Client: The target is the universal stress protein from Kurthia: MYKNIIIAMDGSENAKKALDRAVVLAKMNKAKLYIVNIIDTRTWANIEAHNAEKLQQEAEVFSKSLMDSYNEAELADIEDVNIIVEAGSPRTMITHEISRRVNADLIICGASGLSKTARFLLGSVSENIVRTAECDVLVIRHQ

The starting nanobody, numbered sequentially along its chain, is: QVQLQESGGGLVQAGGSLRLSCAASGNIFRYNTMGWYRQAPGKEREFVAAITASGKTNYADSVKGRFTISRDNAKNTVYLQMNSLKPEDTAVYYCASGGELYWGQGTQVTVSS

A model of the two together, with the target as the first chain:
Amino acid sequence: MYKNIIIAMDGSENAKKALDRAVVLAKMNKAKLYIVNIIDTRTWANIEAHNAEKLQQEAEVFSKSLMDSYNEAELADIEDVNIIVEAGSPRTMITHEISRRVNADLIICGASGLSKTARFLLGSVSENIVRTAECDVLVIRHQ
Amino acid sequence: QVQLQESGGGLVQAGGSLRLSCAASGNIFRYNTMGWYRQAPGKEREFVAAITASGKTNYADSVKGRFTISRDNAKNTVYLQMNSLKPEDTAVYYCASGGELYWGQGTQVTVSS
């Protein structure tokens, strides 16, 4: 069914639950899984050499934390897992640049939670993904 | 950002061997799938071999048994050992990372008869 699945990481607790579901779906579909973390650098200082080093450090921290939180058996059944950490605008990079480059047919993201009236809420990145993605989107609700 | 540099290409007689290397920059090399692709003149780029972060390998049918992909995470390097080379293996060989997101510049392999 799905061959190329992106899981959009936004650093929230809901992102972890969305990742757990993405791992299950990738196994079921024997799909390539792309764990994508776009670090929003629009607020970073203007020193480009420091930004490149900082991006590499944050990518290592993210990747190590991710690998430490999953045991080897959970990931061993997925044929192809890639961790992608890039600097840029999460809104456009996930739905256009990365999605097109990997021929994504599913983007998975998390929801923020429920309002006081139990209404479904999206974060700003997830809302943009739902609105602008060129492929199927699965929003994982906090439960 | 990931940068990839291939080396080890050249001219070799049919039946011979070459070992390609791809040096990757960045600390995330060991977490990603690395692969080799090739493009002969007038043809589309085609898959050759891949190795996952956990070490699982996959090969195109045309190279199974002759080519071996391996990785050295300490050196941030992936290798392609090419044995029993044939003229049809002549191509520019490209290293790829991040499931085909990042590409090197390529290295020419020419197999003479």

Consultant: Every structure and binding change discussed here is predicted, not measured.

Client: The first candidate changes T to Y at position 33, in CDR1. The threonine hydrogen-bonds to target D80 and, through its backbone, N82. Which way does affinity shift?

Consultant: Downward; predicted affinity drops, and no reliable pose emerges. The aromatic ring may be too large for this close polar contact.

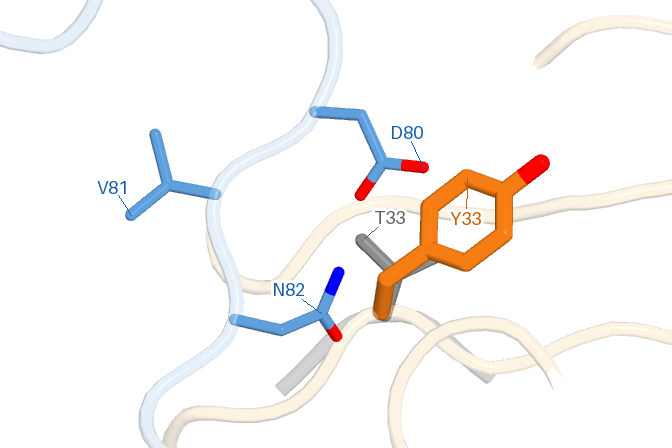
T to Y at position 33, overlaid on the parent pose near target D80, V81 and N82, with the old side chain gray, the new orange and target residues blue. In every panel, a dashed line is a polar contact in that particular model; the discussion ignores those that don't recur across predictions.

Client: Suppose we change Y to W at position 31, L to D at 101 and Y to L at 102. Binder Y31 packs against target S63, M67 and I83, L101 against target I84, R101 and V102, and Y102 hydrogen-bonds to target E86. An upgrade?

Consultant: No, a predicted downgrade, with the pose uncertain. Placing a charge against hydrophobic residues and removing a hydrogen-bonding hydroxyl could both hurt, but their effects cannot be separated.

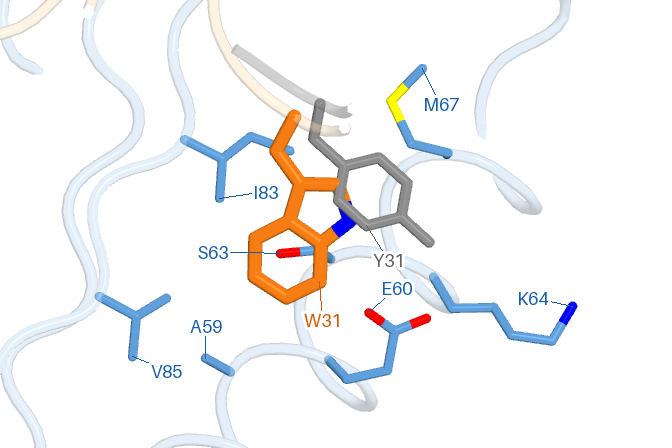
Y to W at position 31, overlaid on the parent pose near target S63, M67 and I83.

Client: In CDR3, take G to E at position 98 and G to W at 99. G98 grazes target Y34, N82 and I84; G99's backbone hydrogen-bonds to N82. Is binding tightened or loosened?

Consultant: Loosened, by the look of the prediction, with no dependable pose. The loop may need glycine's compactness or flexibility.

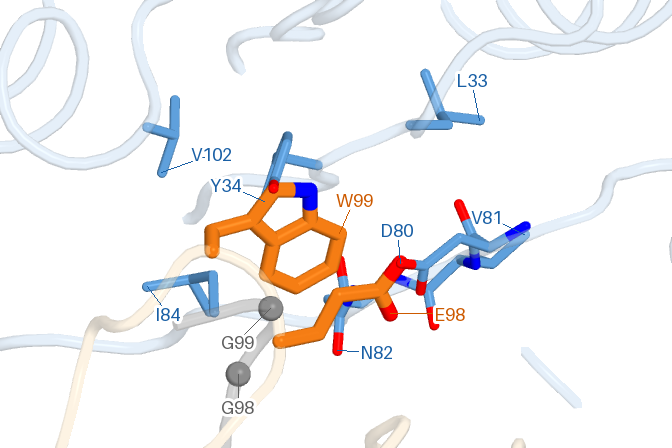
The substitutions at 98 and 99, overlaid on the parent pose near target Y34, N82 and I84.

Client: What about T to S at position 33, the threonine bonded to target D80 and N82? Which direction?

Consultant: Upward; predicted affinity rises. Serine keeps both bonds and adds another to N82. Shedding the methyl probably lets the hydroxyl reach both partners. This becomes the parent sequence.

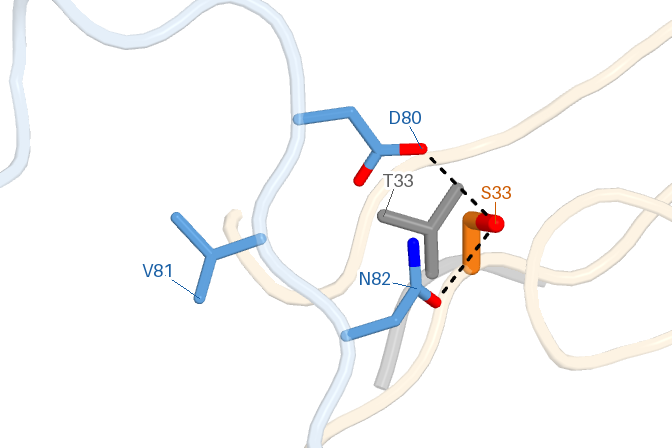
T to S at position 33, beside target D80, V81 and N82.

Client: Would G to F at position 99 be an upgrade? The glycine now only brushes target Y34 and N82.

Consultant: No, a large predicted downgrade, without a trustworthy pose. Light contact need not mean spare room, and a ring may not fit against these target strands.

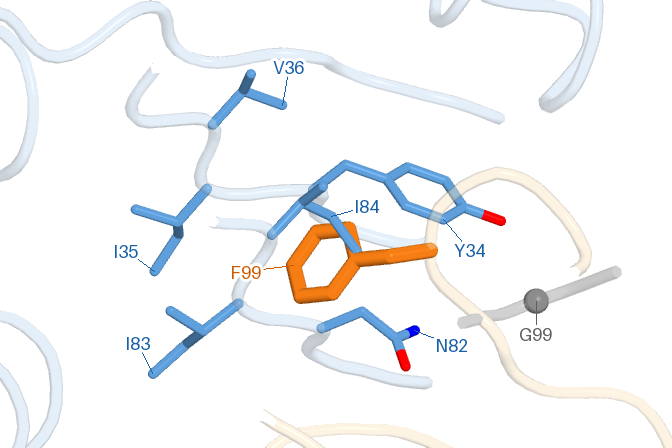
G to F at position 99, overlaid on the parent pose near target Y34, N82 and I84.

Client: Next, N to G at position 32 and G to T at 98. N32 rests on target N82 and hydrogen-bonds to I83's backbone; G98 lightly touches that area. Tighter or looser?

Consultant: Much looser in the model, and the pose is unresolved. Losing the asparagine's bond or crowding position 98 could each explain it.

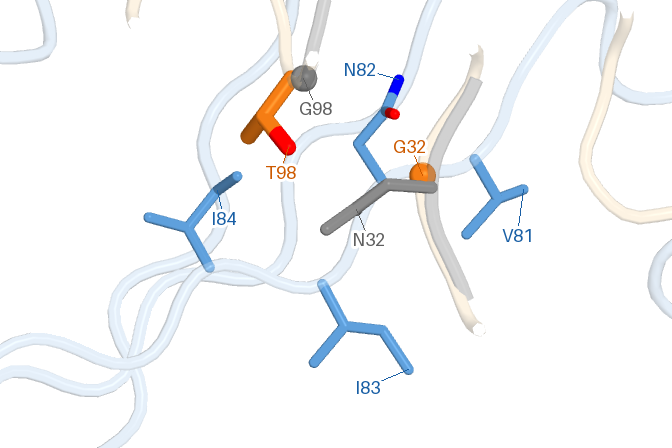
The substitutions at 32 and 98, overlaid on the parent pose near target N82, I83 and I84.

Client: In CDR2, take S to T at position 54 and T to I at 57. Neither original residue has steady target contact. Where does affinity go?

Consultant: Upward, the model suggests. Neither new residue makes steady contact either, though binder G99 regains its backbone bond to target N82. The contacts do not really explain the gain. Both substitutions join the parent sequence.

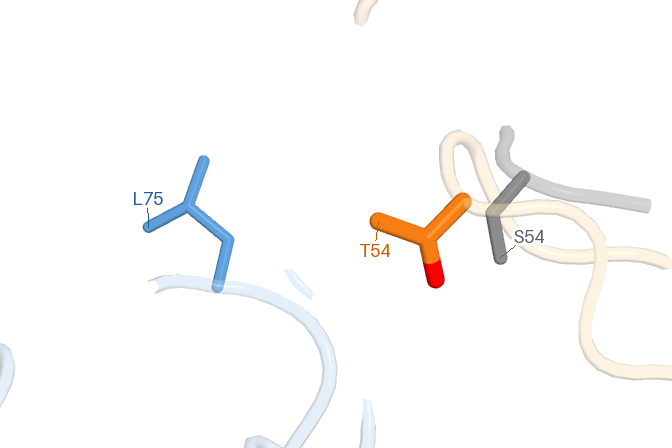
S to T at position 54, near target L75.

Client: Suppose we swap N to K at position 58 and L to M at 101. N58 has no steady partner; L101 lies against target I84, R101 and V102. An upgrade?

Consultant: Yes, a predicted upgrade, and both are kept. K58 forms a salt bridge with target E79, while M101 retains the leucine's contacts and reaches target I98. Charge pairing and a flexible hydrophobic chain may both contribute.

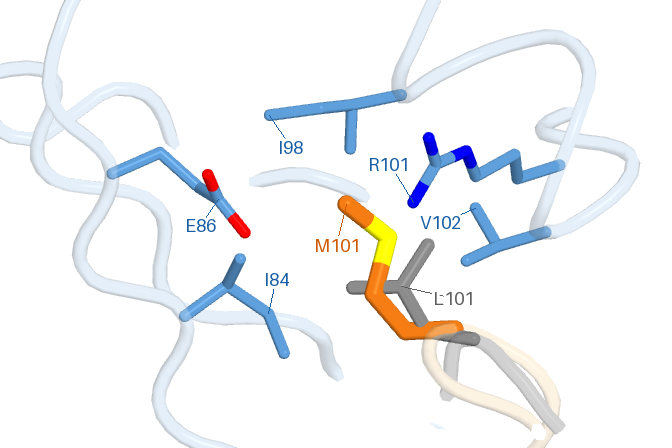
L to M at position 101, among target I84, I98, R101 and V102.

Client: Now I to L at position 28 and S to N at 33. I28 packs against target A59 and I83; S33 bonds to target D80 and N82. Tightened or loosened?

Consultant: Greatly loosened, as modelled. L28 moves to target L55, V85 and E86, and N33 bonds to target V81's backbone instead. Binder N32 also loses its bond to target I83, suggesting that CDR1 has slipped out of place.

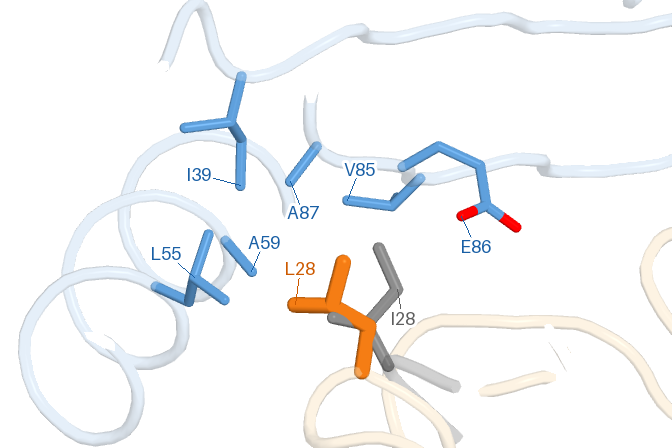
I to L at position 28, with the old binder overlaid on the new pose, near target L55, V85 and E86.

Client: Consider N to I at position 27, T to S at 52 and A to S at 53. N27's backbone bonds to target Q56, T52 skims target E79 and D80, and A53 lacks steady contact. Which direction?

Consultant: Upward; computed affinity rises, and all three enter the parent sequence. S52 bonds to target E79's backbone, S53 to D80 and V81's backbone, while I27 just grazes E60. Binder Y31 gains bonds to target D68 and M67's backbone. Small hydroxyl side chains seem suited to this exposed backbone, though no substitution is isolated.

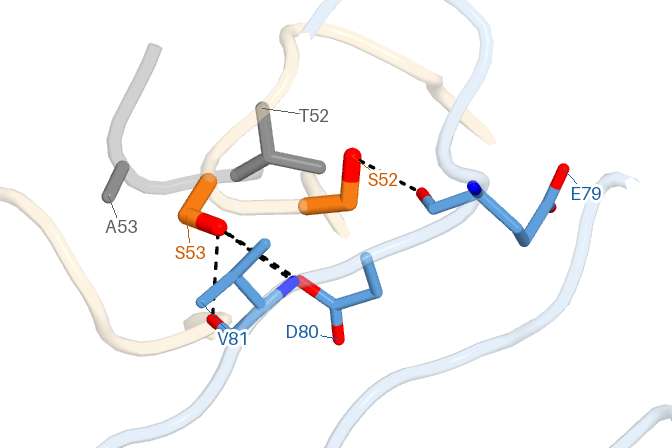
The serine substitutions at 52 and 53, beside target E79, D80 and V81.

Client: Would Y to R at position 31 with K to P at 58 be an upgrade? Y31 has those bonds and packs against target K64, M67, V81 and I83; K58 pairs with target E79.

Consultant: No, a large predicted downgrade. R31 keeps contact with M67 and I83 but loses the bonds to M67 and D68, and proline abandons the salt bridge. Either loss could matter.

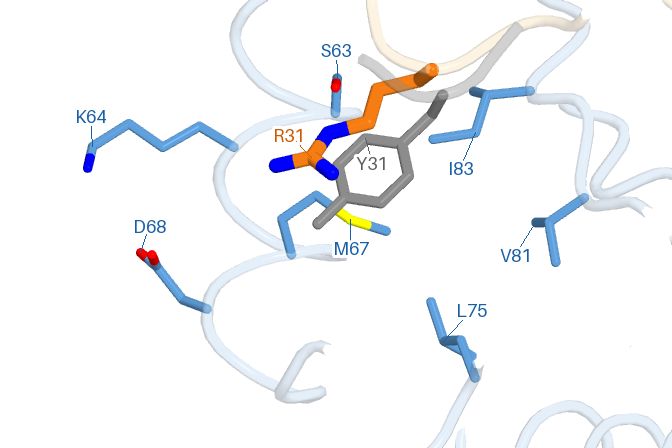
Y to R at position 31, near target K64, M67, D68 and I83.

Client: Take G to W at position 26 and E to R at 100. They only graze target E60 and R101, respectively. Tighter or looser?

Consultant: Far looser, by prediction. W26 rests on target Q56 and R100 bonds to target R101's backbone, but binder I28 and Y31 lose contact with target K64. The new contacts may come at the cost of CDR1's fit.

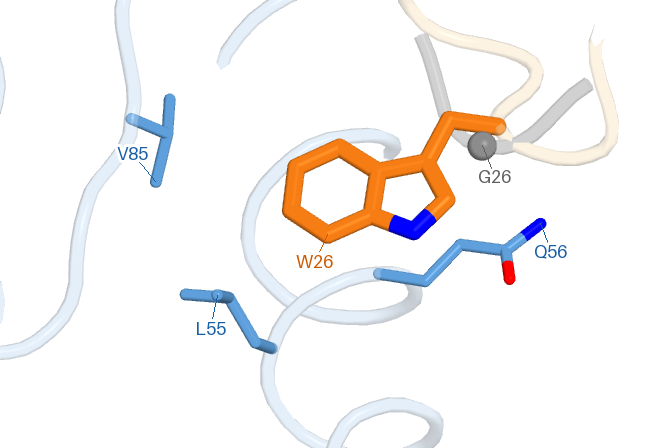
G to W at position 26, near target L55, Q56 and V85.

Client: Next, S to T at position 33 and S to Y at 53. Both serines bond to target D80; S33 also holds N82, and S53 V81's backbone. How does affinity shift?

Consultant: Sharply downward, in the model. T33 loses one bond to N82, and Y53 trades its bonds for packing on target M67 and V81. Binder Y31 loses its bonds to target M67 and D68. Extra bulk probably disrupts the polar network.

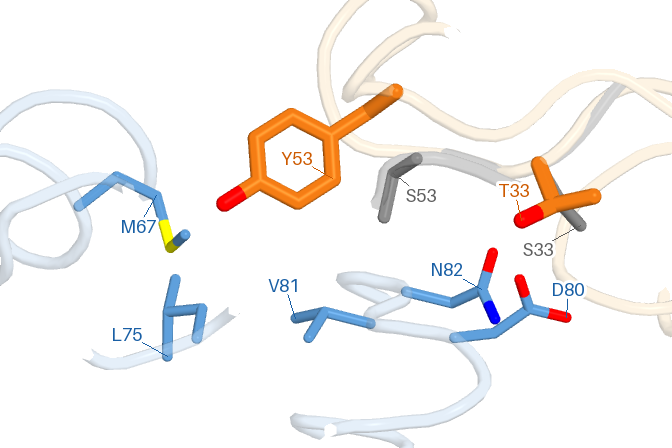
The substitutions at 33 and 53, near target M67, D80, V81 and N82.

Client: Suppose S to Y at position 53 comes with G to N at 99, where glycine lightly touches target Y34 and N82. An upgrade?

Consultant: No, a predicted downgrade, though milder. N99 bonds to target Y34 and D80, but Y53 again gives up the serine's bonds, and binder Y31 loses the same two. N99 might partly compensate, but is not examined alone.

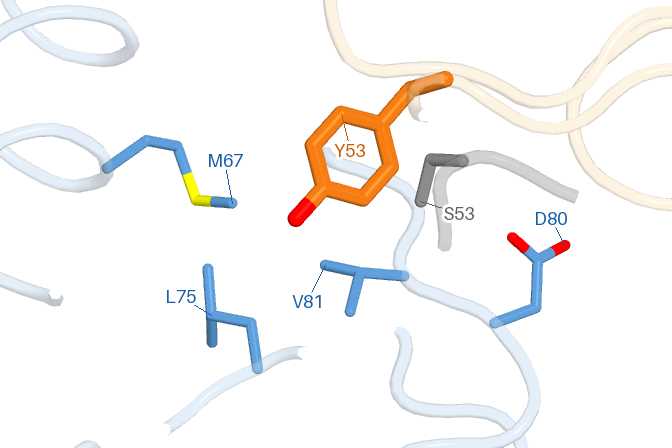
S to Y at position 53, near target M67, L75, D80 and V81.

Client: Now R to L at position 30 and T to V at 54. R30 brushes target E72; T54 now bonds to the backbone of target I78 and E79. Tightened or loosened?

Consultant: Markedly loosened, the prediction says. L30 finds no steady partner, and V54 makes only glancing contact. Valine resembles threonine in shape but lacks its hydroxyl, a plausible cause, although losing a positive charge near this acidic surface may also count.

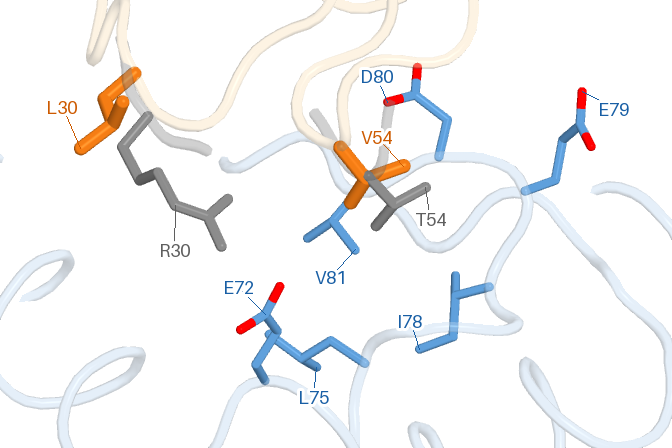
The substitutions at 30 and 54, near target E72, I78, E79 and V81.

Client: What about S to R at position 53 alone, replacing the serine bonded to target D80 and V81? Which direction?

Consultant: Steeply downward for predicted affinity. Arginine packs on target M67 and forms a salt bridge with E72, yet forfeits the serine's bonds, and binder I28 loses packing. As with tyrosine, a long side chain seems unable to replace those short-range bonds.

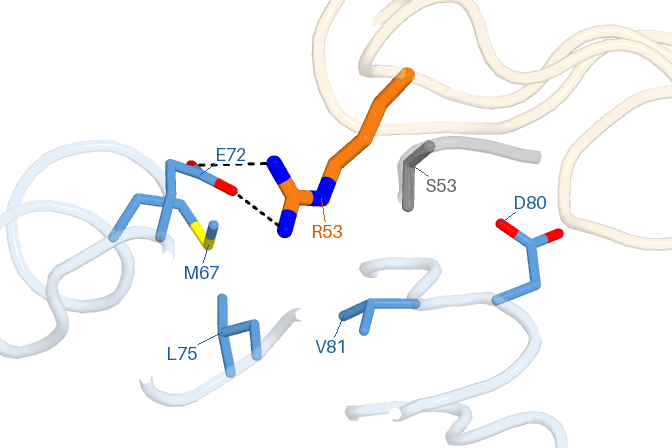
S to R at position 53, near target M67, E72, D80 and V81.

Client: Suppose we combine S to L at position 33, T to S at 54 and G to V at 98. S33 bonds to target D80 and N82, T54 to the target's I78 and E79 backbone, and G98 grazes target Y34, N82 and I84. An upgrade?

Consultant: No, a large predicted downgrade, with no credible pose. Leucine cannot supply serine's side-chain bonds and valine may crowd CDR3, but neither can be singled out.

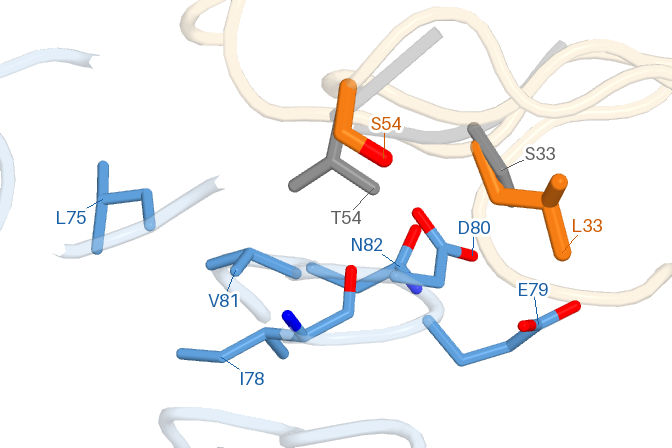
The substitutions at 33 and 54, overlaid on the parent pose near target I78, E79, D80 and N82.

Client: Take S to N at position 52, which bonds to target E79's backbone and rests on D80. Tighter or looser?

Consultant: Much looser, as computed. Asparagine hardly reaches either partner, and binder I28 and Y31 lose contacts too. Polarity alone seems insufficient; serine's short reach probably matters.

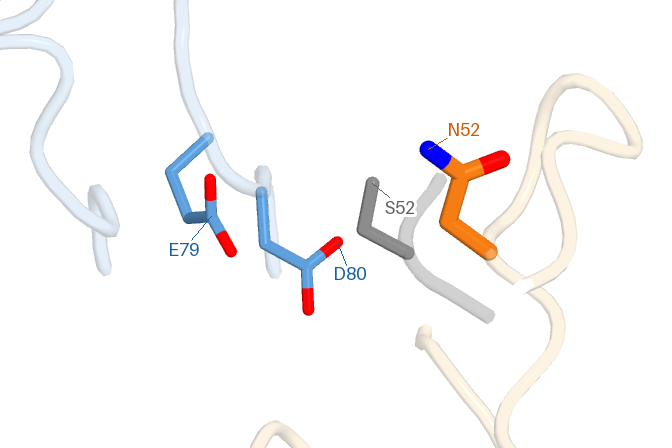
S to N at position 52, beside target E79 and D80.

Client: Which candidate comes out best overall?

Consultant: The one carrying I27, S33, S52, S53, T54, I57, K58 and M101. It is predicted to bind far better than the starting nanobody, with a confidently modelled interface: QVQLQESGGGLVQAGGSLRLSCAASGIIFRYNSMGWYRQAPGKEREFVAAISSTGKIKYADSVKGRFTISRDNAKNTVYLQMNSLKPEDTAVYYCASGGEMYWGQGTQVTVSS

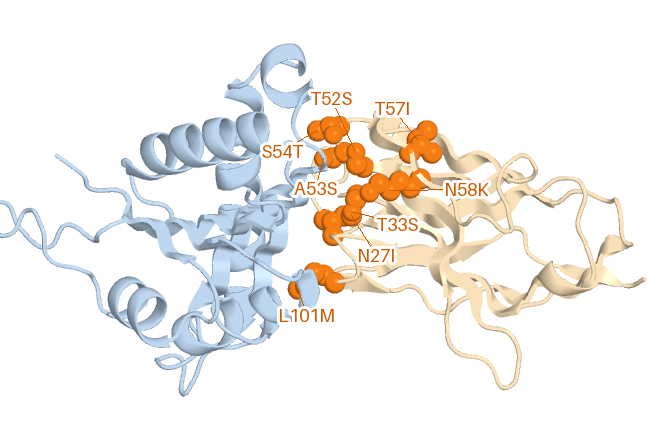
The final complex, target pale blue and binder pale orange, with side chains that differ from the start as orange spheres.

Client: So what does this target want from a binder?

Consultant: The predictions favor small hydroxyl side chains along target I78 to N82: serines at binder positions 33, 52 and 53, and threonine at 54, with K58 pairing with target E79. In CDR1, they favor I28 and Y31 packing between the target's helix and I83, Y31 bonding to target D68, and N32 holding I83's backbone. In CDR3, they favor hydrophobic M101 against target I84, I98 and R101, and Y102 bonding to target E86.

They disfavor larger side chains at binder positions 33, 52 and 53, and an aromatic ring at 99. Glycine looks safest at 98, although its replacements always come with other substitutions. Avoid buying a new contact, even a salt bridge, at the expense of the close hydrogen bonds around target D80.